Tuning a minibinder against a Panagrolaimus protein

The target is a pectinesterase inhibitor domain-containing protein from Panagrolaimus: MKLLISALFLSIFVAGIDGKTWDSSNFPNPTKRGECIVEKHAYLCDPDMLISPSGRDKVVKALNDLERNSRNQSASSFCDKQGVTAAVAAGKEFKGTQKELDGIASDLYKKWRLDNECEKSFVLLRSGTSSDAKYAVEAGKGVPMTKQEIQKLFKKKSPSLLESILKVVEAVEKKAQEPKGAKKGILSKIFG

The starting design is an 89-residue minibinder: MATAEELAERLRAIESEIARSALEQMEDLLLYYKEKKAAGGGKLTPDQIEFFRRKGRRNRDIFRYYSGSPEKTARFQKVVDDFEEALDQ

The binder meets its site mainly through two helices. Helix 2 lies against target R68, R71, Q73, F78, K81 and E117, a largely charged surface with an aromatic ring in it. Helix 3 also touches target F78 and E117, and reaches target R113, E67, Y43 and the loops around T31 and H41.

Every structure and binding outcome here is a computer prediction, plausible perhaps, but never measured. Mutations are always in the binder, and each mutant is compared with the parent sequence, meaning the best design up to that point.

1. True or false: Y32V with F51K weakens binding to the target? Binder Y32 and F51 both rest against target F78 and E117, and Y32 hydrogen-bonds to that glutamate. Result: True, predicted binding becomes much weaker. The mutant cannot be placed reliably on the target, so its contacts are unknown. A small valine and a charged lysine are probably poor substitutes for the rings around target F78.

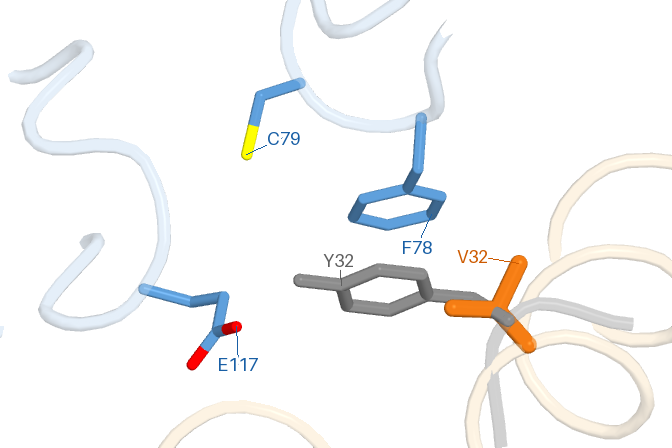
Y32V overlaid on the parent's pose near target F78, C79 and E117, with the old side chain gray, the new one orange and target residues blue. Dashes in these pictures mark polar contacts in a single prediction; a bond that most other predictions lack is treated as absent in the text.

2. Would K36R with K55F be a gain or a loss for binding? Binder K36 forms a salt bridge with target E117, and binder K55 with target E67. Result: A large predicted loss. No dependable bound structure emerges. Arginine preserves the charge at position 36, so suspicion falls on the phenylalanine, which cannot pair with a glutamate's charge, though neither mutation is tested alone.

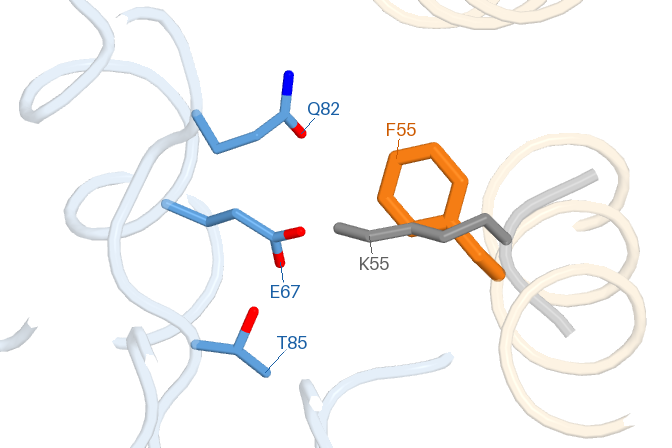
K55F overlaid on the parent's pose, with target E67, Q82 and T85.

3. Would K36L with R54Y hurt how the binder sticks? Binder K36 pairs with target E117, while binder R54 leans on target T31 and hydrogen-bonds to the backbone of target W112 and R113. Result: Yes, it is predicted to hurt badly. The leucine only grazes target E117, and the tyrosine settles against target T31 and Y43, hydrogen-bonding to the latter. The salt bridges from binder D28 to target R71 and from binder K55 to target E67 also vanish, and this wider loss of charge pairing may outweigh the new contacts.

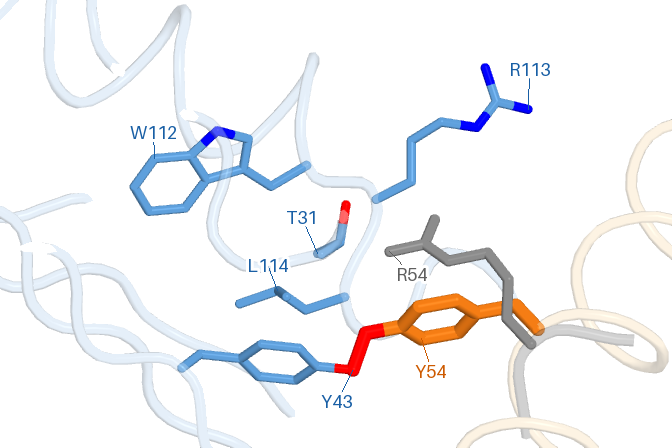
R54Y with target T31, Y43, W112, R113 and L114.

4. True or false: D28W makes this a weaker binder? Binder D28 forms salt bridges with target R71 and K81, hydrogen-bonds to target Q73 and touches target F78. Result: True, it is expected to be weaker. The tryptophan merely brushes target Q73, F78 and K81. Binder S21 and Q25 gain hydrogen bonds, but helix 3 loses salt bridges to target E67 and R113. A compact acid seems to suit this positive patch better than a bulky, neutral ring.

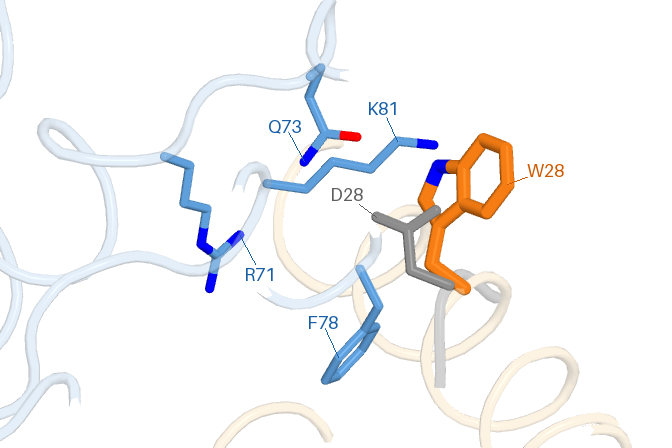
D28W with target R71, Q73, F78 and K81.

5. Would D28F, Y32L and R64I together be a gain or a loss? Binder D28 pairs with target R71 and K81, binder Y32 contacts target F78 and E117, and binder R64 sits near the similarly charged target R33. Result: A heavy loss in computed binding. The binder's position is too uncertain to read contacts from. Any relief from repulsion at position 64 is probably swamped by removing the acid and the tyrosine from helix 2.

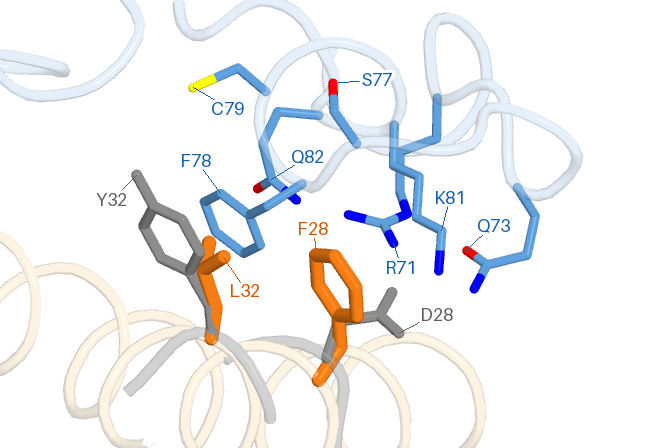
D28F and Y32L overlaid on the parent's pose, with target residues including R71, Q73, F78 and K81.

6. Would L29D, Y32L and Y66T hurt the binder's grip? Binder L29 and Y32 both lie against target F78, with Y32 also bonding to target E117, and binder Y66 just reaches target N64. Result: Yes, the predicted damage is severe. The binder shifts, with its new aspartate pairing with target R71 and its new leucine touching target R71, F78, K81 and Q82. Binder I18 and S21 leave target R68. Putting a charge into the hydrophobic cluster around target F78 may drive the move, although the three mutations cannot be separated.

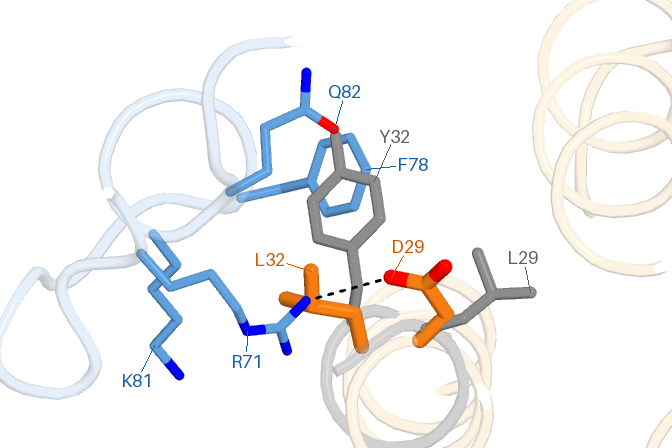
Y32L and L29D with target R71, F78, K81 and Q82, the parent overlaid on the mutant's pose.

7. True or false: Q25E weakens binding? Binder Q25, in helix 2, rests against target R71. Result: False; predicted binding barely shifts. The glutamate keeps that contact and adds a salt bridge to the arginine, but it also sits near the negative target E67, and binder Y65 lets go of target K40. The gains and costs plausibly cancel, and the parent sequence keeps Q25.

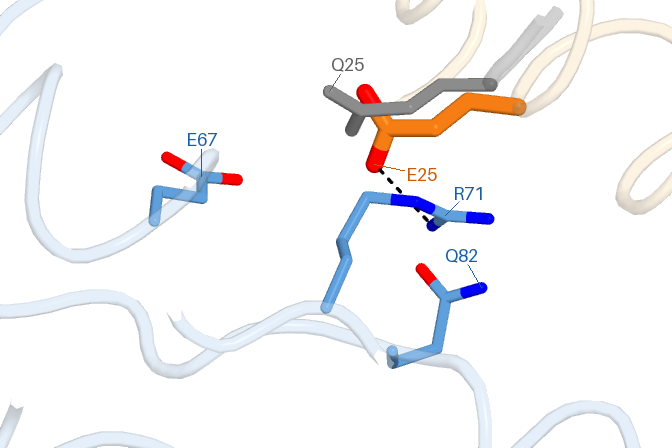
Q25E with target E67, R71 and Q82.

8. Would S21D be a gain or a loss for binding? Binder S21, early in helix 2, touches target R68. Result: Neither one, by this prediction. The aspartate only skims the arginine and forms no salt bridge, which may be why the extra charge brings nothing. Binder S21 stays.

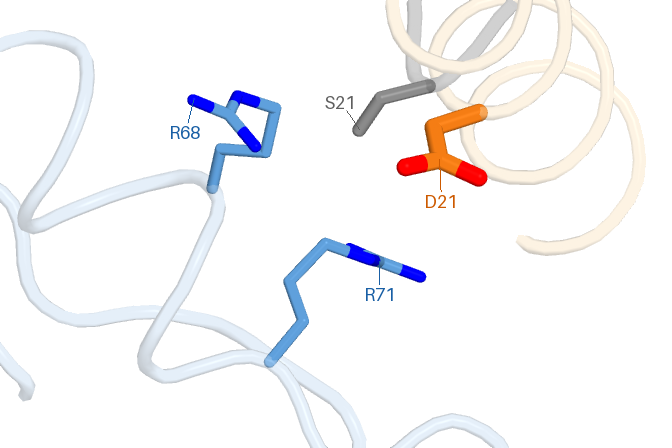
S21D with target R68 and R71.

9. Would E17A, L29F and R58K hurt binding? Binder E17 is a loop residue with no lasting target contact, and binder L29 touches target F78. Binder R58 hydrogen-bonds to target Y43 and the backbone of target H41, and pairs with target E67. Result: Yes, they are predicted to hurt. The alanine stays clear of the target and the phenylalanine still meets target F78. The lysine keeps the salt bridge and bonds to target N64, but gives up target H41 and Y43. Arginine's broad tip can engage several partners at once, so its loss is a likely contributor.

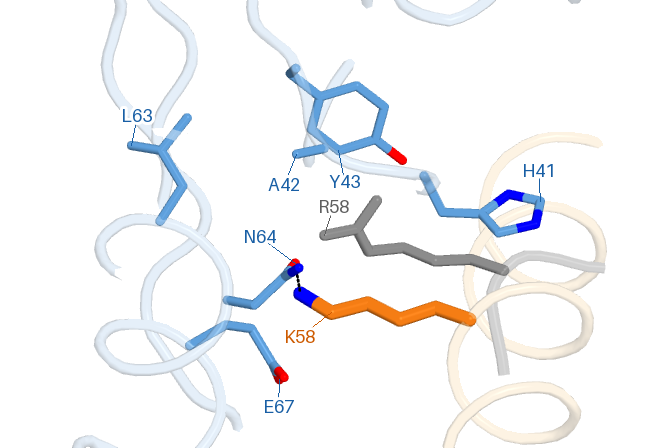
R58K with target H41, A42, Y43, L63, N64 and E67.

10. True or false: G68M with V79I makes a weaker binder? Binder G68 lies in a loop and binder V79 in helix 4, and neither touches the target consistently. Result: False, it is predicted to bind more strongly, and both mutations enter the parent sequence. Neither new side chain makes steady contact either, so direct interactions do not explain the gain. Elsewhere, binder R58 and I62 now press against target E67, and binder R54 hydrogen-bonds to target T31. A less flexible loop or better internal packing might be steadying helix 3.

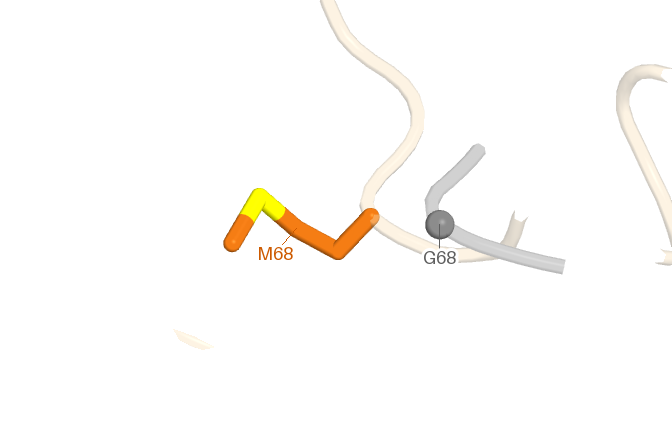
G68M, with no target residue near enough to draw.

11. Would I18K, K55F and Y65T be a gain or a loss? Binder I18 touches target R68, binder K55 pairs with target E67, and binder Y65 now lies across target V60, K61 and N64. Result: A large loss in modelled binding. There is no trustworthy pose to inspect. K55F is shared with mutant 2, which strengthens the case for the lysine, although shrinking binder Y65 or placing a positive charge near target R68 could also be costly.

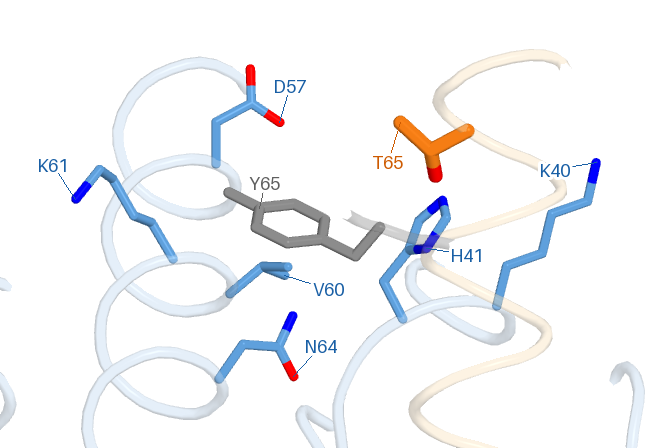
Y65T overlaid on the parent's pose, with target residues including K40, V60, K61 and N64.

12. Would R60E hurt how the binder sticks? Binder R60, in helix 3, sits close to another positive charge, target R33. Result: Yes, it is expected to hurt. The glutamate finds no stable partner on the target, and binder R57 now approaches target R33, so the repulsion may simply be relocated. Binder I62 also loses touch with target E67, and binder Y65 with target V60, suggesting a less snug helix 3.

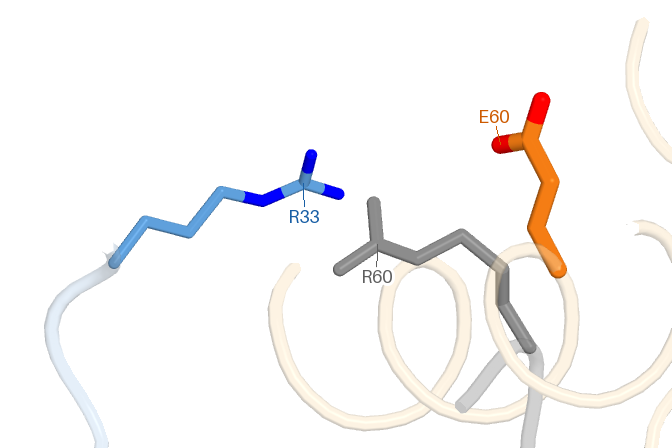
R60E with target R33.

13. True or false: S21N, A22W and Y32R together weaken binding? Binder S21 touches target R68, binder A22 has no regular partner, and binder Y32 contacts target F78 and hydrogen-bonds to target E117. Result: True, computed binding is far weaker. The asparagine still meets target R68, the tryptophan reaches target E67 and R68, and the arginine lies on target F78 while pairing with target E117. Binder Y66 loses a hydrogen bond to the backbone of target N64, but the contacts hardly explain so large a drop. Position 32 may need its aromatic ring.

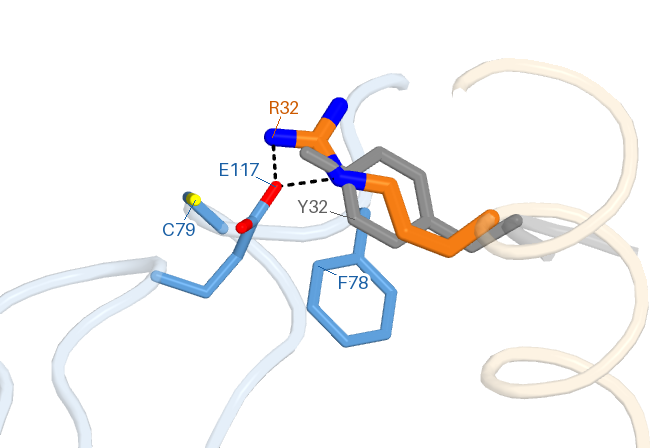
Y32R with target F78, C79 and E117.

14. Would I62P be a gain or a loss for binding? Binder I62 sits within helix 3, against target E67. Result: A steep predicted loss. The proline makes no lasting target contact, the binder shifts, and salt bridges break between binder E50 and target R113 and between binder K55 and target E67. Proline lacks the backbone NH that helical hydrogen bonding requires, so it probably distorts this helix.

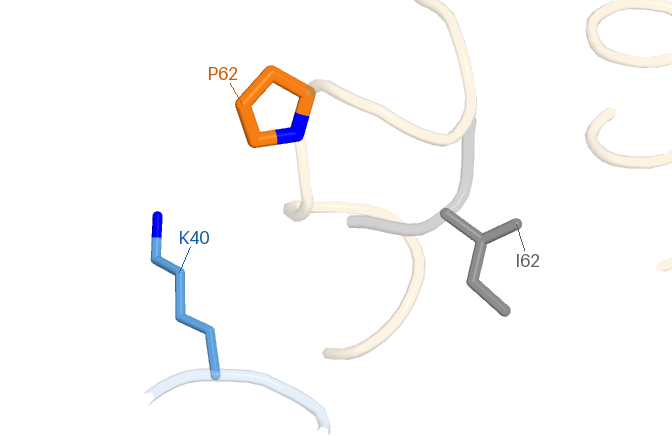
I62P with target K40, the parent overlaid on the mutant's pose.

15. Would I62L hurt the binder's grip? This replaces the same binder isoleucine beside target E67. Result: No, it is actually predicted to help, and I62L joins the parent sequence. The leucine retains the contact with target E67 and also reaches target N64. Leucine branches farther from the backbone than isoleucine and favors helices more than either isoleucine or proline, so both fit and helix stability may benefit.

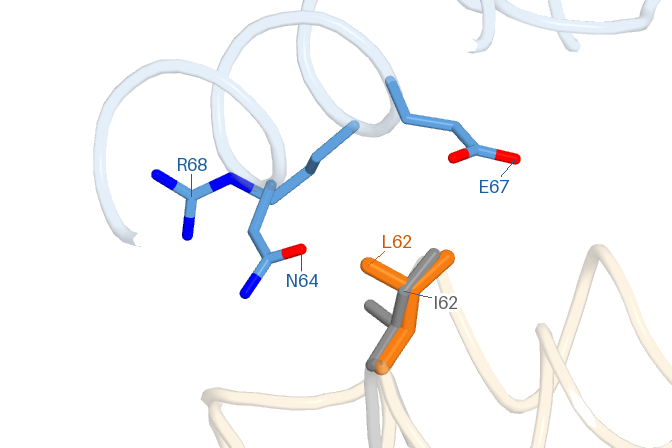
I62L with target N64, E67 and R68.

16. True or false: S16D, R54I and R60E make a weaker binder? In the current parent sequence, neither loop residue S16 nor R60 holds a target contact. Binder R54 touches target T31 and L114, and hydrogen-bonds to target T31 and the backbone of target R113. Result: True, it is predicted to be much weaker. The aspartate finds no partner, the isoleucine rests on target R113, and the glutamate pairs with target R33. Meanwhile, binder L62 comes away from target N64 and E67. As in mutant 12, R60E accompanies lost packing at position 62, which may matter more than the new salt bridge.

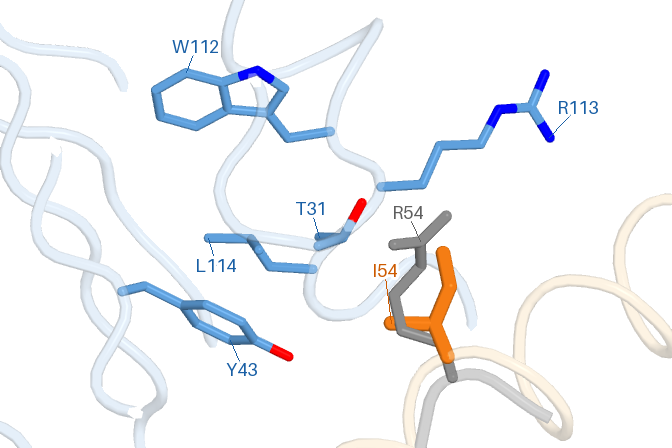
R54I with target T31, Y43, W112, R113 and L114.

17. Would S16D, I18L and R54I be a gain or a loss? Binder S16 has no steady partner, binder I18 now only grazes target R68, and binder R54 engages target T31, R113 and L114. Result: A predicted gain, and all three mutations are kept. Neither new loop residue holds on to the target, while the isoleucine again rests on target R113. Binder K55 gains contact with target D115, though binder K36 and E50 lose their salt bridges, so the contacts leave the gain largely unexplained. This mutant differs from the previous one only in carrying I18L and lacking R60E. Taken with mutant 12, that points to R60E as the earlier liability, although I18L could be helping too.

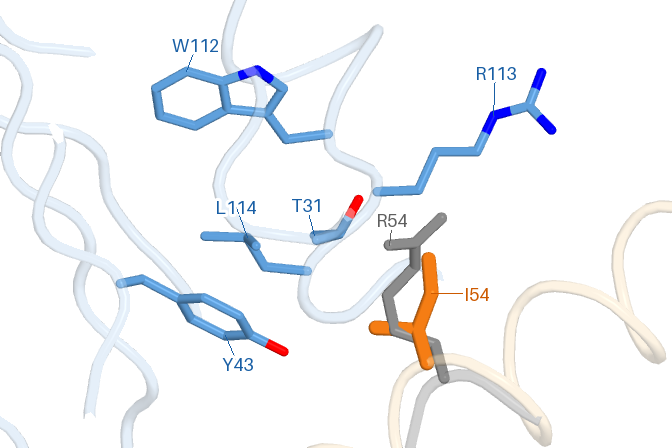
R54I in this mutant, with target T31, Y43, W112, R113 and L114.

The best design overall is mutant 17, which carries S16D, I18L, R54I, I62L, G68M and V79I. It is predicted to bind far better than the starting design, and its interface is modelled with confidence.

Its sequence is: MATAEELAERLRAIEDELARSALEQMEDLLLYYKEKKAAGGGKLTPDQIEFFRIKGRRNRDLFRYYSMSPEKTARFQKIVDDFEEALDQ

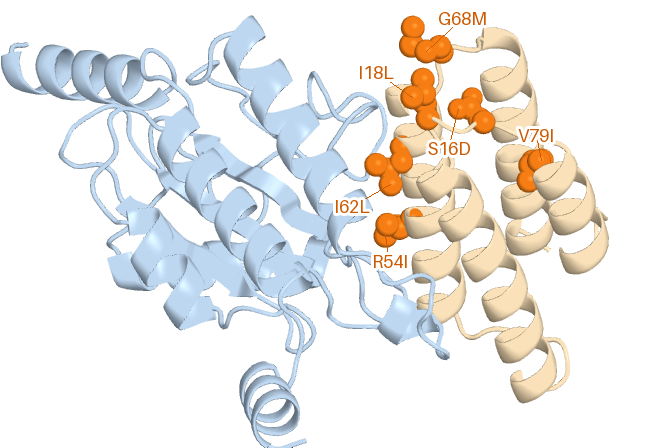
The whole final complex, with the target pale blue, the binder pale orange and side chains that differ from the start shown as orange spheres.

So what does this target want from a binder? Around target F78, the predictions favor a hydrophobic cluster made of binder L29, Y32 and F51, with the tyrosine also hydrogen-bonding to target E117. Every mutant that replaces binder Y32 fares much worse, though each carries other mutations too. Beside that cluster, they favor a small acid at binder position 28 to pair with target R71 and K81.

Along helix 3, the predictions favor positive side chains facing target E67: lysine at binder position 55, and arginine at 58, where it also reaches target H41, Y43 and N64. Leucine at binder position 62 is the only improvement traced to a single mutation. Nearby in the final model, binder Y65 and Y66 cover the target helix running from V60 to R68. Binder position 54 can hold an isoleucine against target R113, at least alongside S16D and I18L, while binder D47 pairs with that arginine's charge.

The predictions argue against proline within helix 3, bulky rings in place of binder D28 or K55, and glutamate at binder position 60. Extra acids at binder positions 21 and 25 bring no clear benefit, despite the target arginines nearby. The favored designs keep the central aromatic and charged contacts intact and adjust mostly hydrophobic side chains around and behind them.